# Fitting a minibinder to a Rhododendron YqgF domain

Among the oily side chains of this binding site stands a lysine, a long flexible arm ending in a positive charge. It belongs to our target, a YqgF/RNase H-like domain-containing protein from Rhododendron. Every structure and outcome we discuss is a computer prediction, and none comes from an experiment.

Here is the target, which may be one domain of the protein: MKYVKPFNLFQDLMKTKPLERGRLLGLDVGDKYVGLAVSDANNKIASPLSVLLRKKTNIDLMAGDFQNLVSELSLKGFIIGYPFDRSRSSPDAVQVKLLIDDLCKTGRLEGVRYTFWDECFTSKNVELLLKPLNLHPVLAKTMIDKFAAVGILQGYLDYVNRTLVLKSAG

And here is our starting minibinder, 85 residues long: MSERRRELERRAREAVERIARRYFPHSVEPFRIMFRREGRNGLFGLVTMMVQLKKAPGISEEEKEEAMRELEELKRELEEAIEEE

Computed backbone of the complex, before any changes:
């Protein structure tokens, strides 16, 4: 996998013909789990996809799961939540980098571009999205956790689509 | 899982897919893959579609309310069925 700056990843994607453009995957990286979201074919709307168990003793199985998703959904890029906290000592930031390094070492995700997106407002944004739905209290916590990756990916999509419109001289 | 819950899970999936085809045709494949991977979690699908409908810019308020009413009813029934277990 190769790092690309947030807007550059989207610009490169938009250079491809619409029918061949592909989709983006949002990642919420935790200690035990990776939450997943995926964009629609127009790369405007994020939807929740699944949650993967991290397999620290067998990263090849996890890389295989990602390869299957890339094939099934024609994924072109990963939008990975990162805690851009000024303190920088976050264990969560370490877990994100460890996962990326491990996946890169497998060599199984060549051709996939990735970038980081700030997860600073993700939980609040997810709560605001779900509040009007009046979820049963027992189920609300689980639903918030499942939507964390949606919050990351949707925030990215909103930013790059708005930025692209403002710069659309070509 | 009860027979009532299995029926509600099926109805939830069918409603989400129908609404996606009508208003979000570019998201139909993601929804199908989500249902396959999440073990046909109908409540998750319902909540997802309700969020998408509230955010959608090209749907009239009357259309949103009609679709939301169907999804809210299914959500309520499914929540009740889950609690009974």

That lysine is the target's K146, on a helix beside M143 and F147. Nearby, the target's strands present V38, P48 and L49. The binder meets this surface mainly with its second and third helices, while its fourth reaches the target's H136. Each trial makes one substitution in the best design so far.

## 1. E to R at position 83

We begin in the binder's fourth helix, where E83 rests against the target's H136 and hydrogen-bonds to it. With arginine there, the design scores far below the start.

The model finds no convincing placement for the binder. Reversing the charge probably removes a partner that suits the histidine, so we keep the starting design.

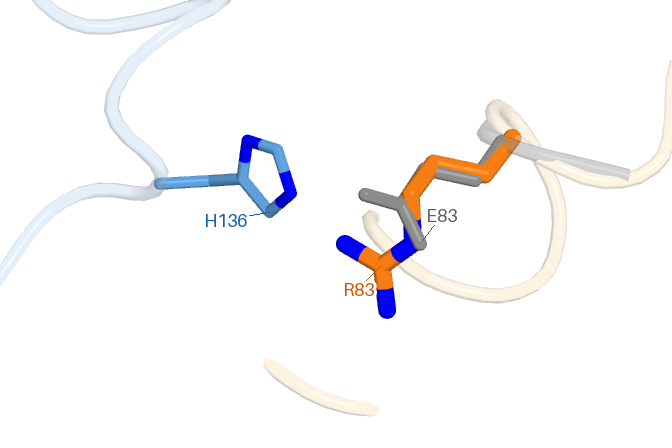
E to R at position 83 near H136, overlaid on the earlier pose; close-ups show the old side chain gray, the new one orange and target residues blue. Here and below, any dashes link polar atoms that lie close in one sampled model; the text goes by what most predictions agree on, which may be fewer bonds.

## 2. H to Y at position 26

In the second helix, the binder's H26 touches the target's A41 and makes backbone hydrogen bonds with A41 and R23. The predicted effect of tyrosine is strongly negative.

No reliable pose emerges. Tyrosine could in principle make the same backbone bonds, so the contacts leave this unexplained. Histidine stays.

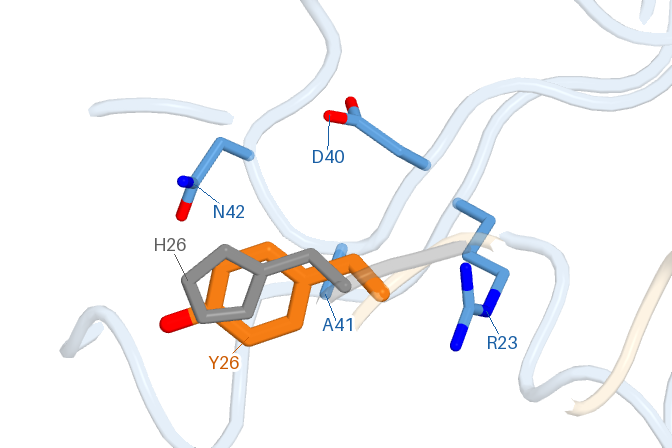
H to Y at position 26, overlaid on the earlier pose, with the target's R23, D40, A41 and N42.

## 3. H to W at position 26

Now that same histidine, bonded to the target's R23 and A41, becomes tryptophan. By the model, this design is far more likely to bind.

W26 lies against the target's I45, and the whole binder shifts. Binder F44 gains the target's L139 and T142, and binder V47 gains L135. Meanwhile binder P30 leaves the target's R23, and binder R37 and E38 stop pressing on S50. The broad indole ring may settle on I45 in a way that seats the other nonpolar groups better. We carry W26 forward.

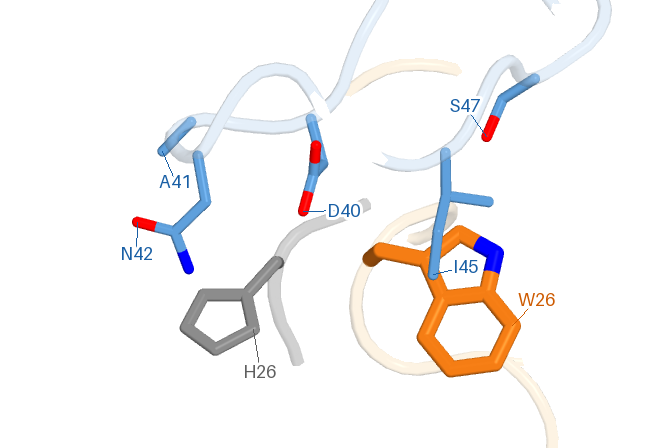
H to W at position 26, with the target's D40, A41, N42, I45 and S47.

## 4. E to L at position 38

In the loop after the binder's second helix, E38 forms a salt bridge with the target's K146. Leucine is predicted to be very harmful.

The docking becomes uncertain. Leucine cannot pair with a charge, which plausibly leaves the lysine without its partner. We retain the glutamate.

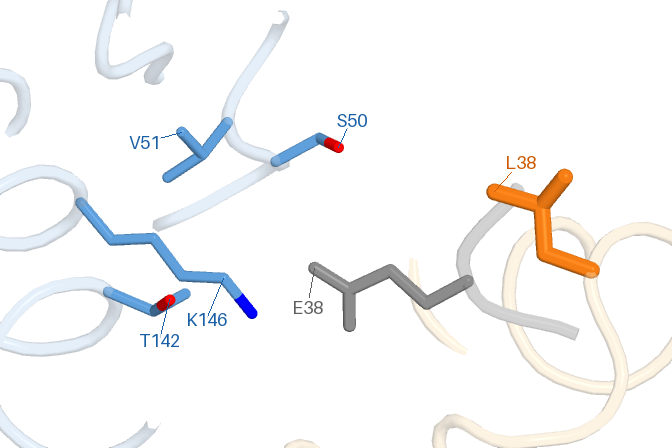
E to L at position 38, overlaid on the earlier pose, with the target's S50, V51, T142 and K146.

## 5. Q to T at position 52

Turn to the binder's third helix, where Q52 now lies against the target's P48 and F147. The threonine variant scores far below the best design so far.

It has no dependable pose. Threonine is shorter and branches next to the backbone, so it may both fall short of those rings and strain the helix. Glutamine stays.

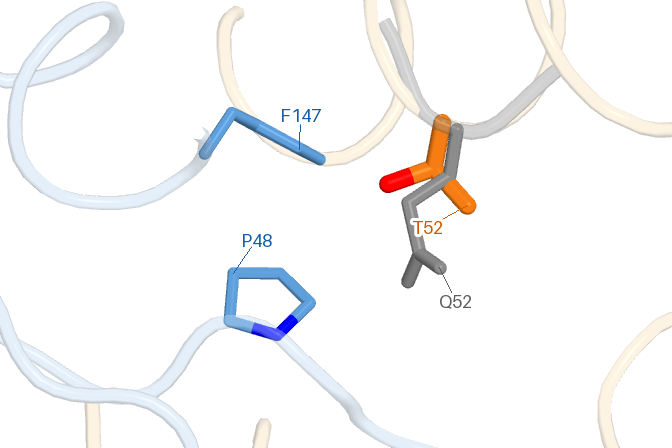
Q to T at position 52, overlaid on the earlier pose, with the target's P48 and F147.

## 6. Q to V at position 52

What happens if the glutamine touching the target's P48 and F147 becomes valine? Again the predicted effect is strongly negative.

The model cannot place this binder with assurance either. Valine has threonine's shape without its hydroxyl, suggesting that being nonpolar is not enough here. We set it aside.

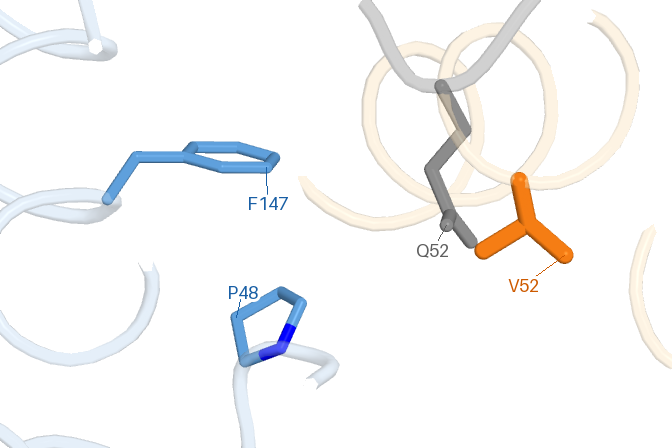
Q to V at position 52, with the target's P48 and F147.

## 7. Q to M at position 52

Next, methionine replaces that glutamine against the target's P48 and F147. This substitution is predicted to be helpful.

M52 touches the same residues. It offers roughly glutamine's reach without the polar amide, which probably suits their nonpolar rings. Together, these variants point to a long, unbranched side chain, and M52 joins W26 in the best design so far.

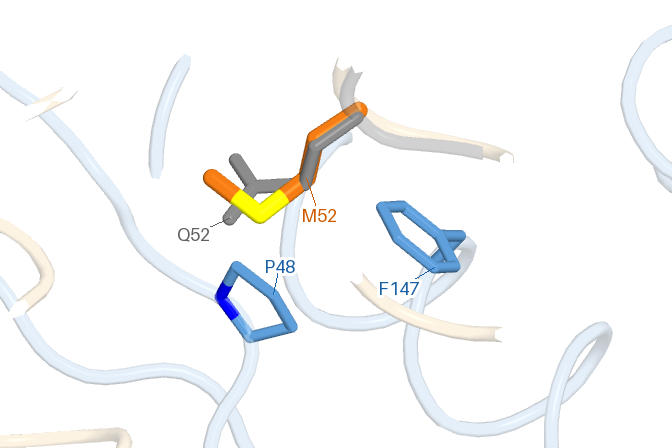
Q to M at position 52, with the target's P48 and F147.

## 8. P to N at position 30

Back in the second helix, the binder's P30 nestles against the target's V38 and S47. Asparagine makes the design much less likely to bind, by the model.

No trustworthy complex forms. A polar amide may be poorly accommodated next to the valine, so proline remains.

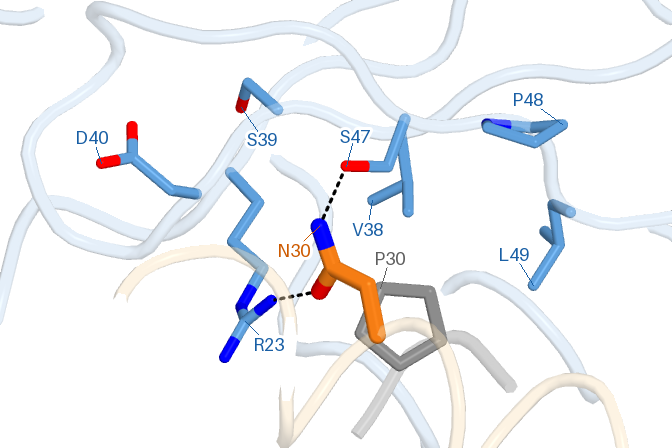
P to N at position 30, with the target's R23, V38, S39, D40, S47, P48 and L49.

## 9. P to W at position 30

Tryptophan now takes that proline's place by the target's V38 and S47. The design scores far below the best design so far.

Its position on the target is unresolved. The likely trouble is bulk in a space that fits a compact ring. We keep proline.

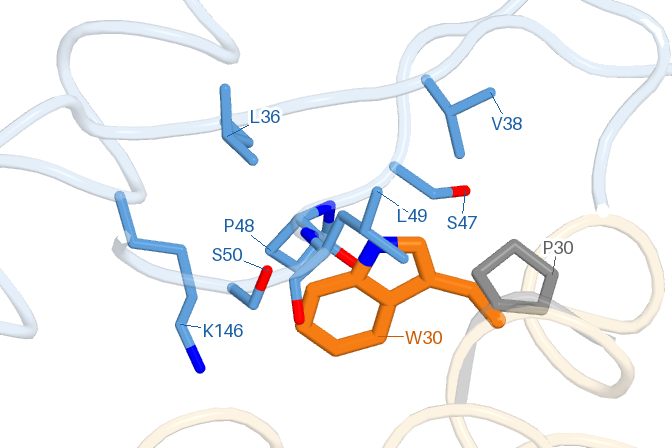
P to W at position 30, overlaid on the earlier pose, with the target's L36, V38, S47, P48, L49, S50 and K146.

## 10. W to V at position 26

We return to the binder's W26, resting on the target's I45, and substitute valine. This is predicted to be very harmful.

The model loses its settled pose. Valine is nonpolar too, but probably cannot cover the surface that the indole does. Tryptophan stays.

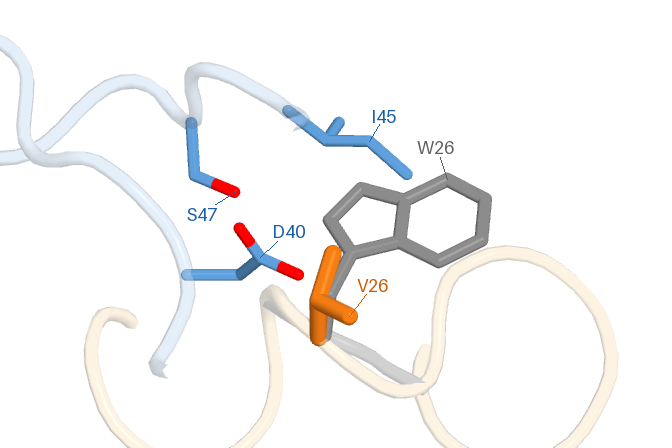
W to V at position 26, overlaid on the earlier pose, with the target's D40, I45 and S47.

## 11. P to A at position 30

Alanine now replaces the binder's P30 against the target's V38 and S47. The substitution is predicted to be harmless, with no real gain.

A30 only grazes the target's V38, S47, P48 and L49. Considering asparagine and tryptophan too, we can infer that being small and nonpolar matters more than proline's ring. Proline is retained.

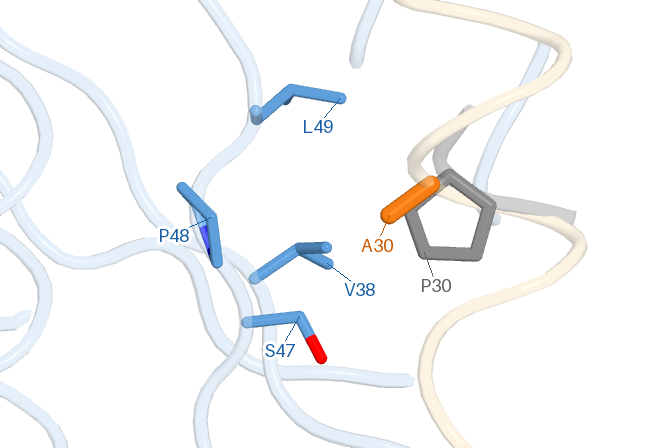
P to A at position 30, with the target's V38, S47, P48 and L49.

## 12. I to L at position 33

Along the same helix, the binder's I33 sits against the target's L49 and L73. Swapping in its isomer, leucine, has a strongly negative predicted effect.

The binder moves, and L33 merely brushes the target's F121. The atoms are the same but the branch point differs, so the original fit probably depends on shape. Isoleucine stays.

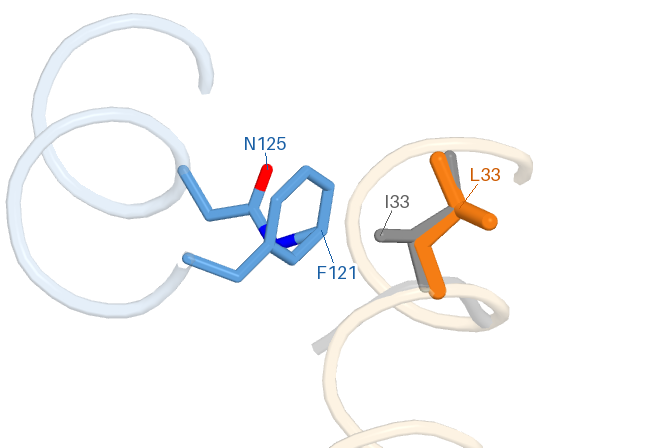
I to L at position 33, the old binder overlaid on the new pose, with the target's F121 and N125.

## 13. S to A at position 27

The binder's S27, in the second helix, makes only glancing contact with the target's S47. With alanine, the design is far less likely to bind, by the model.

No clear pose survives, and so faint a contact does not explain why. The hydroxyl might support the binder's own structure. We keep serine.

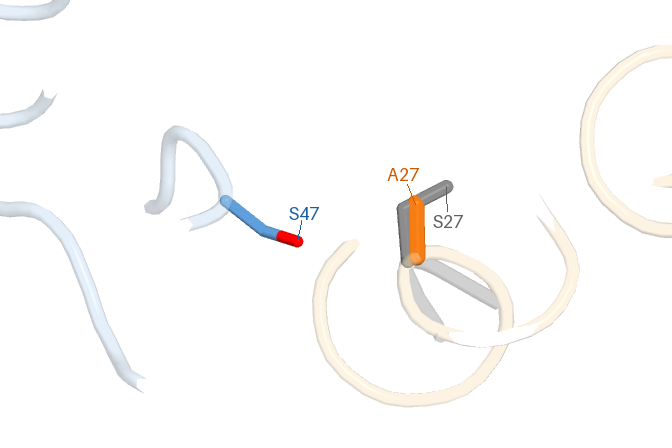
S to A at position 27, overlaid on the earlier pose, with the target's S47.

## 14. K to M at position 75

In the binder's fourth helix, K75 hydrogen-bonds to the backbone of the target's L133. The methionine variant scores about level with the best design so far.

M75 leans on L133, while the binder's neighbouring R76 picks up a bond to that backbone, perhaps making up for the loss. We continue with lysine.

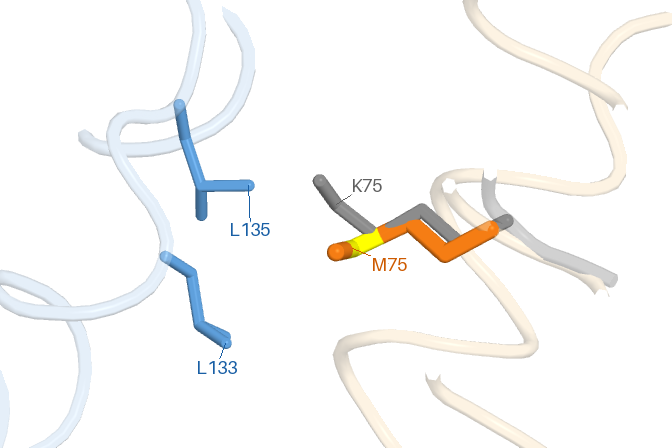
K to M at position 75, with the target's L133 and L135.

## 15. W to Y at position 26

Here tyrosine replaces the binder's W26 on the target's I45. The design scores far below its parent.

As with the earlier tyrosine, the placement is doubtful. Being aromatic seems insufficient, and the indole's particular shape may be what fits. W26 remains.

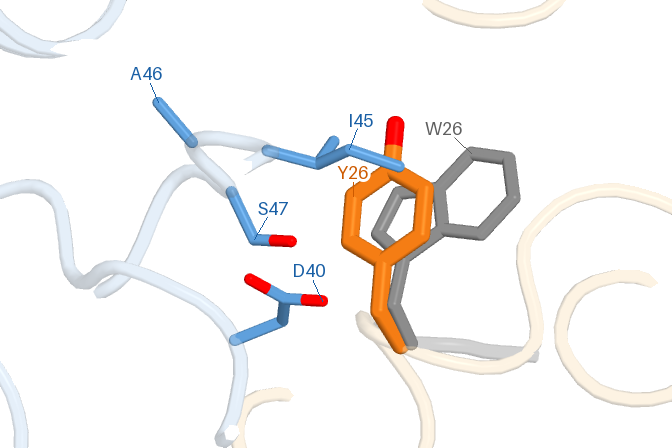
W to Y at position 26, overlaid on the earlier pose, with the target's D40, I45, A46 and S47.

## 16. F to E at position 44

In the third helix, the binder's F44 lies against the target's L139, T142 and M143. We change it to glutamate, and the predicted effect is positive.

E44 runs alongside the target's K146 and forms a salt bridge with it, while binder I33 gains contact with the target's E72. Pairing the lysine's charge apparently outweighs the lost aromatic packing. We carry E44 forward.

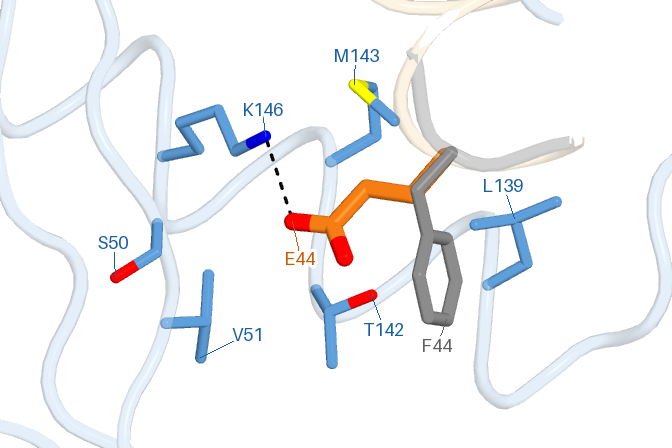
F to E at position 44, with the target's S50, V51, L139, T142, M143 and K146.

## 17. M to L at position 34

The binder's M34, in the second helix, just skims the target's L49, S50 and K146. With leucine, the predicted effect is neutral.

L34 skims the same residues, and binder E44 gains contact with the target's M143. Such a loose fit probably accepts either side chain. Methionine stays.

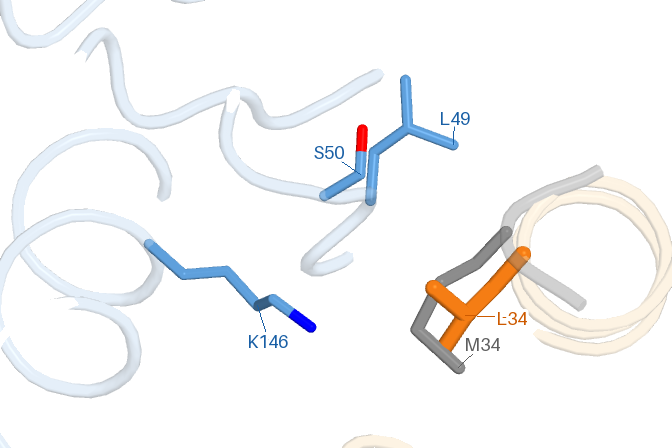
M to L at position 34, with the target's L49, S50 and K146.

## What this target wants

The overall best design combines W26, M52 and E44. It scores far above the start, with a confidently predicted interface.

Its sequence is: MSERRRELERRAREAVERIARRYFPWSVEPFRIMFRREGRNGLEGLVTMMVMLKKAPGISEEEKEEAMRELEELKRELEEAIEEE

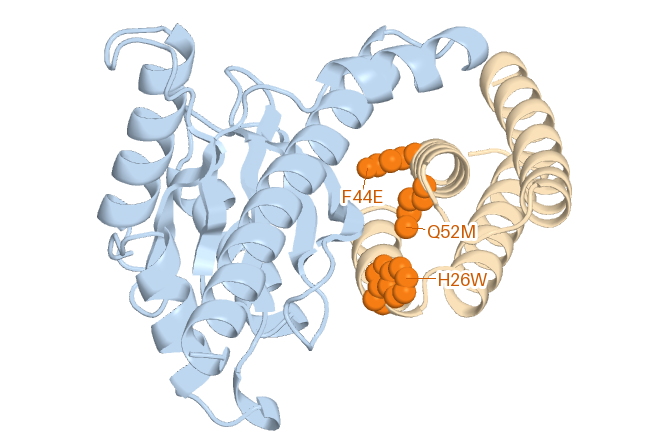
The final complex, with the target pale blue, the binder pale orange and side chains that differ from the start as orange spheres.

On the binder's second helix, the predictions favor tryptophan at 26 against the target's I45, a small nonpolar residue at 30 by V38, and isoleucine at 33 against L49 and L73. On the third, they favor methionine at 52 against the target's P48 and F147, and glutamate at 44 to pair with K146.

Other contacts go untested. Binder E29 forms a salt bridge with the target's R23, and binder R37 bonds to the backbone of V51. Binder V47, T48, M50, V51, K54 and K55 together cover the target's L129, L133, L135, M143 and F147.

The predictions argue against tyrosine or valine at binder position 26, bulk or an amide at 30, leucine at 33, and short branched residues at 52. They also favor leaving the binder's S27, E38 and E83 in place, while positions 34 and 75 tolerate the substitutions tried. Overall, the model prefers closely fitted nonpolar side chains, with a negative charge within reach of the target's lysine.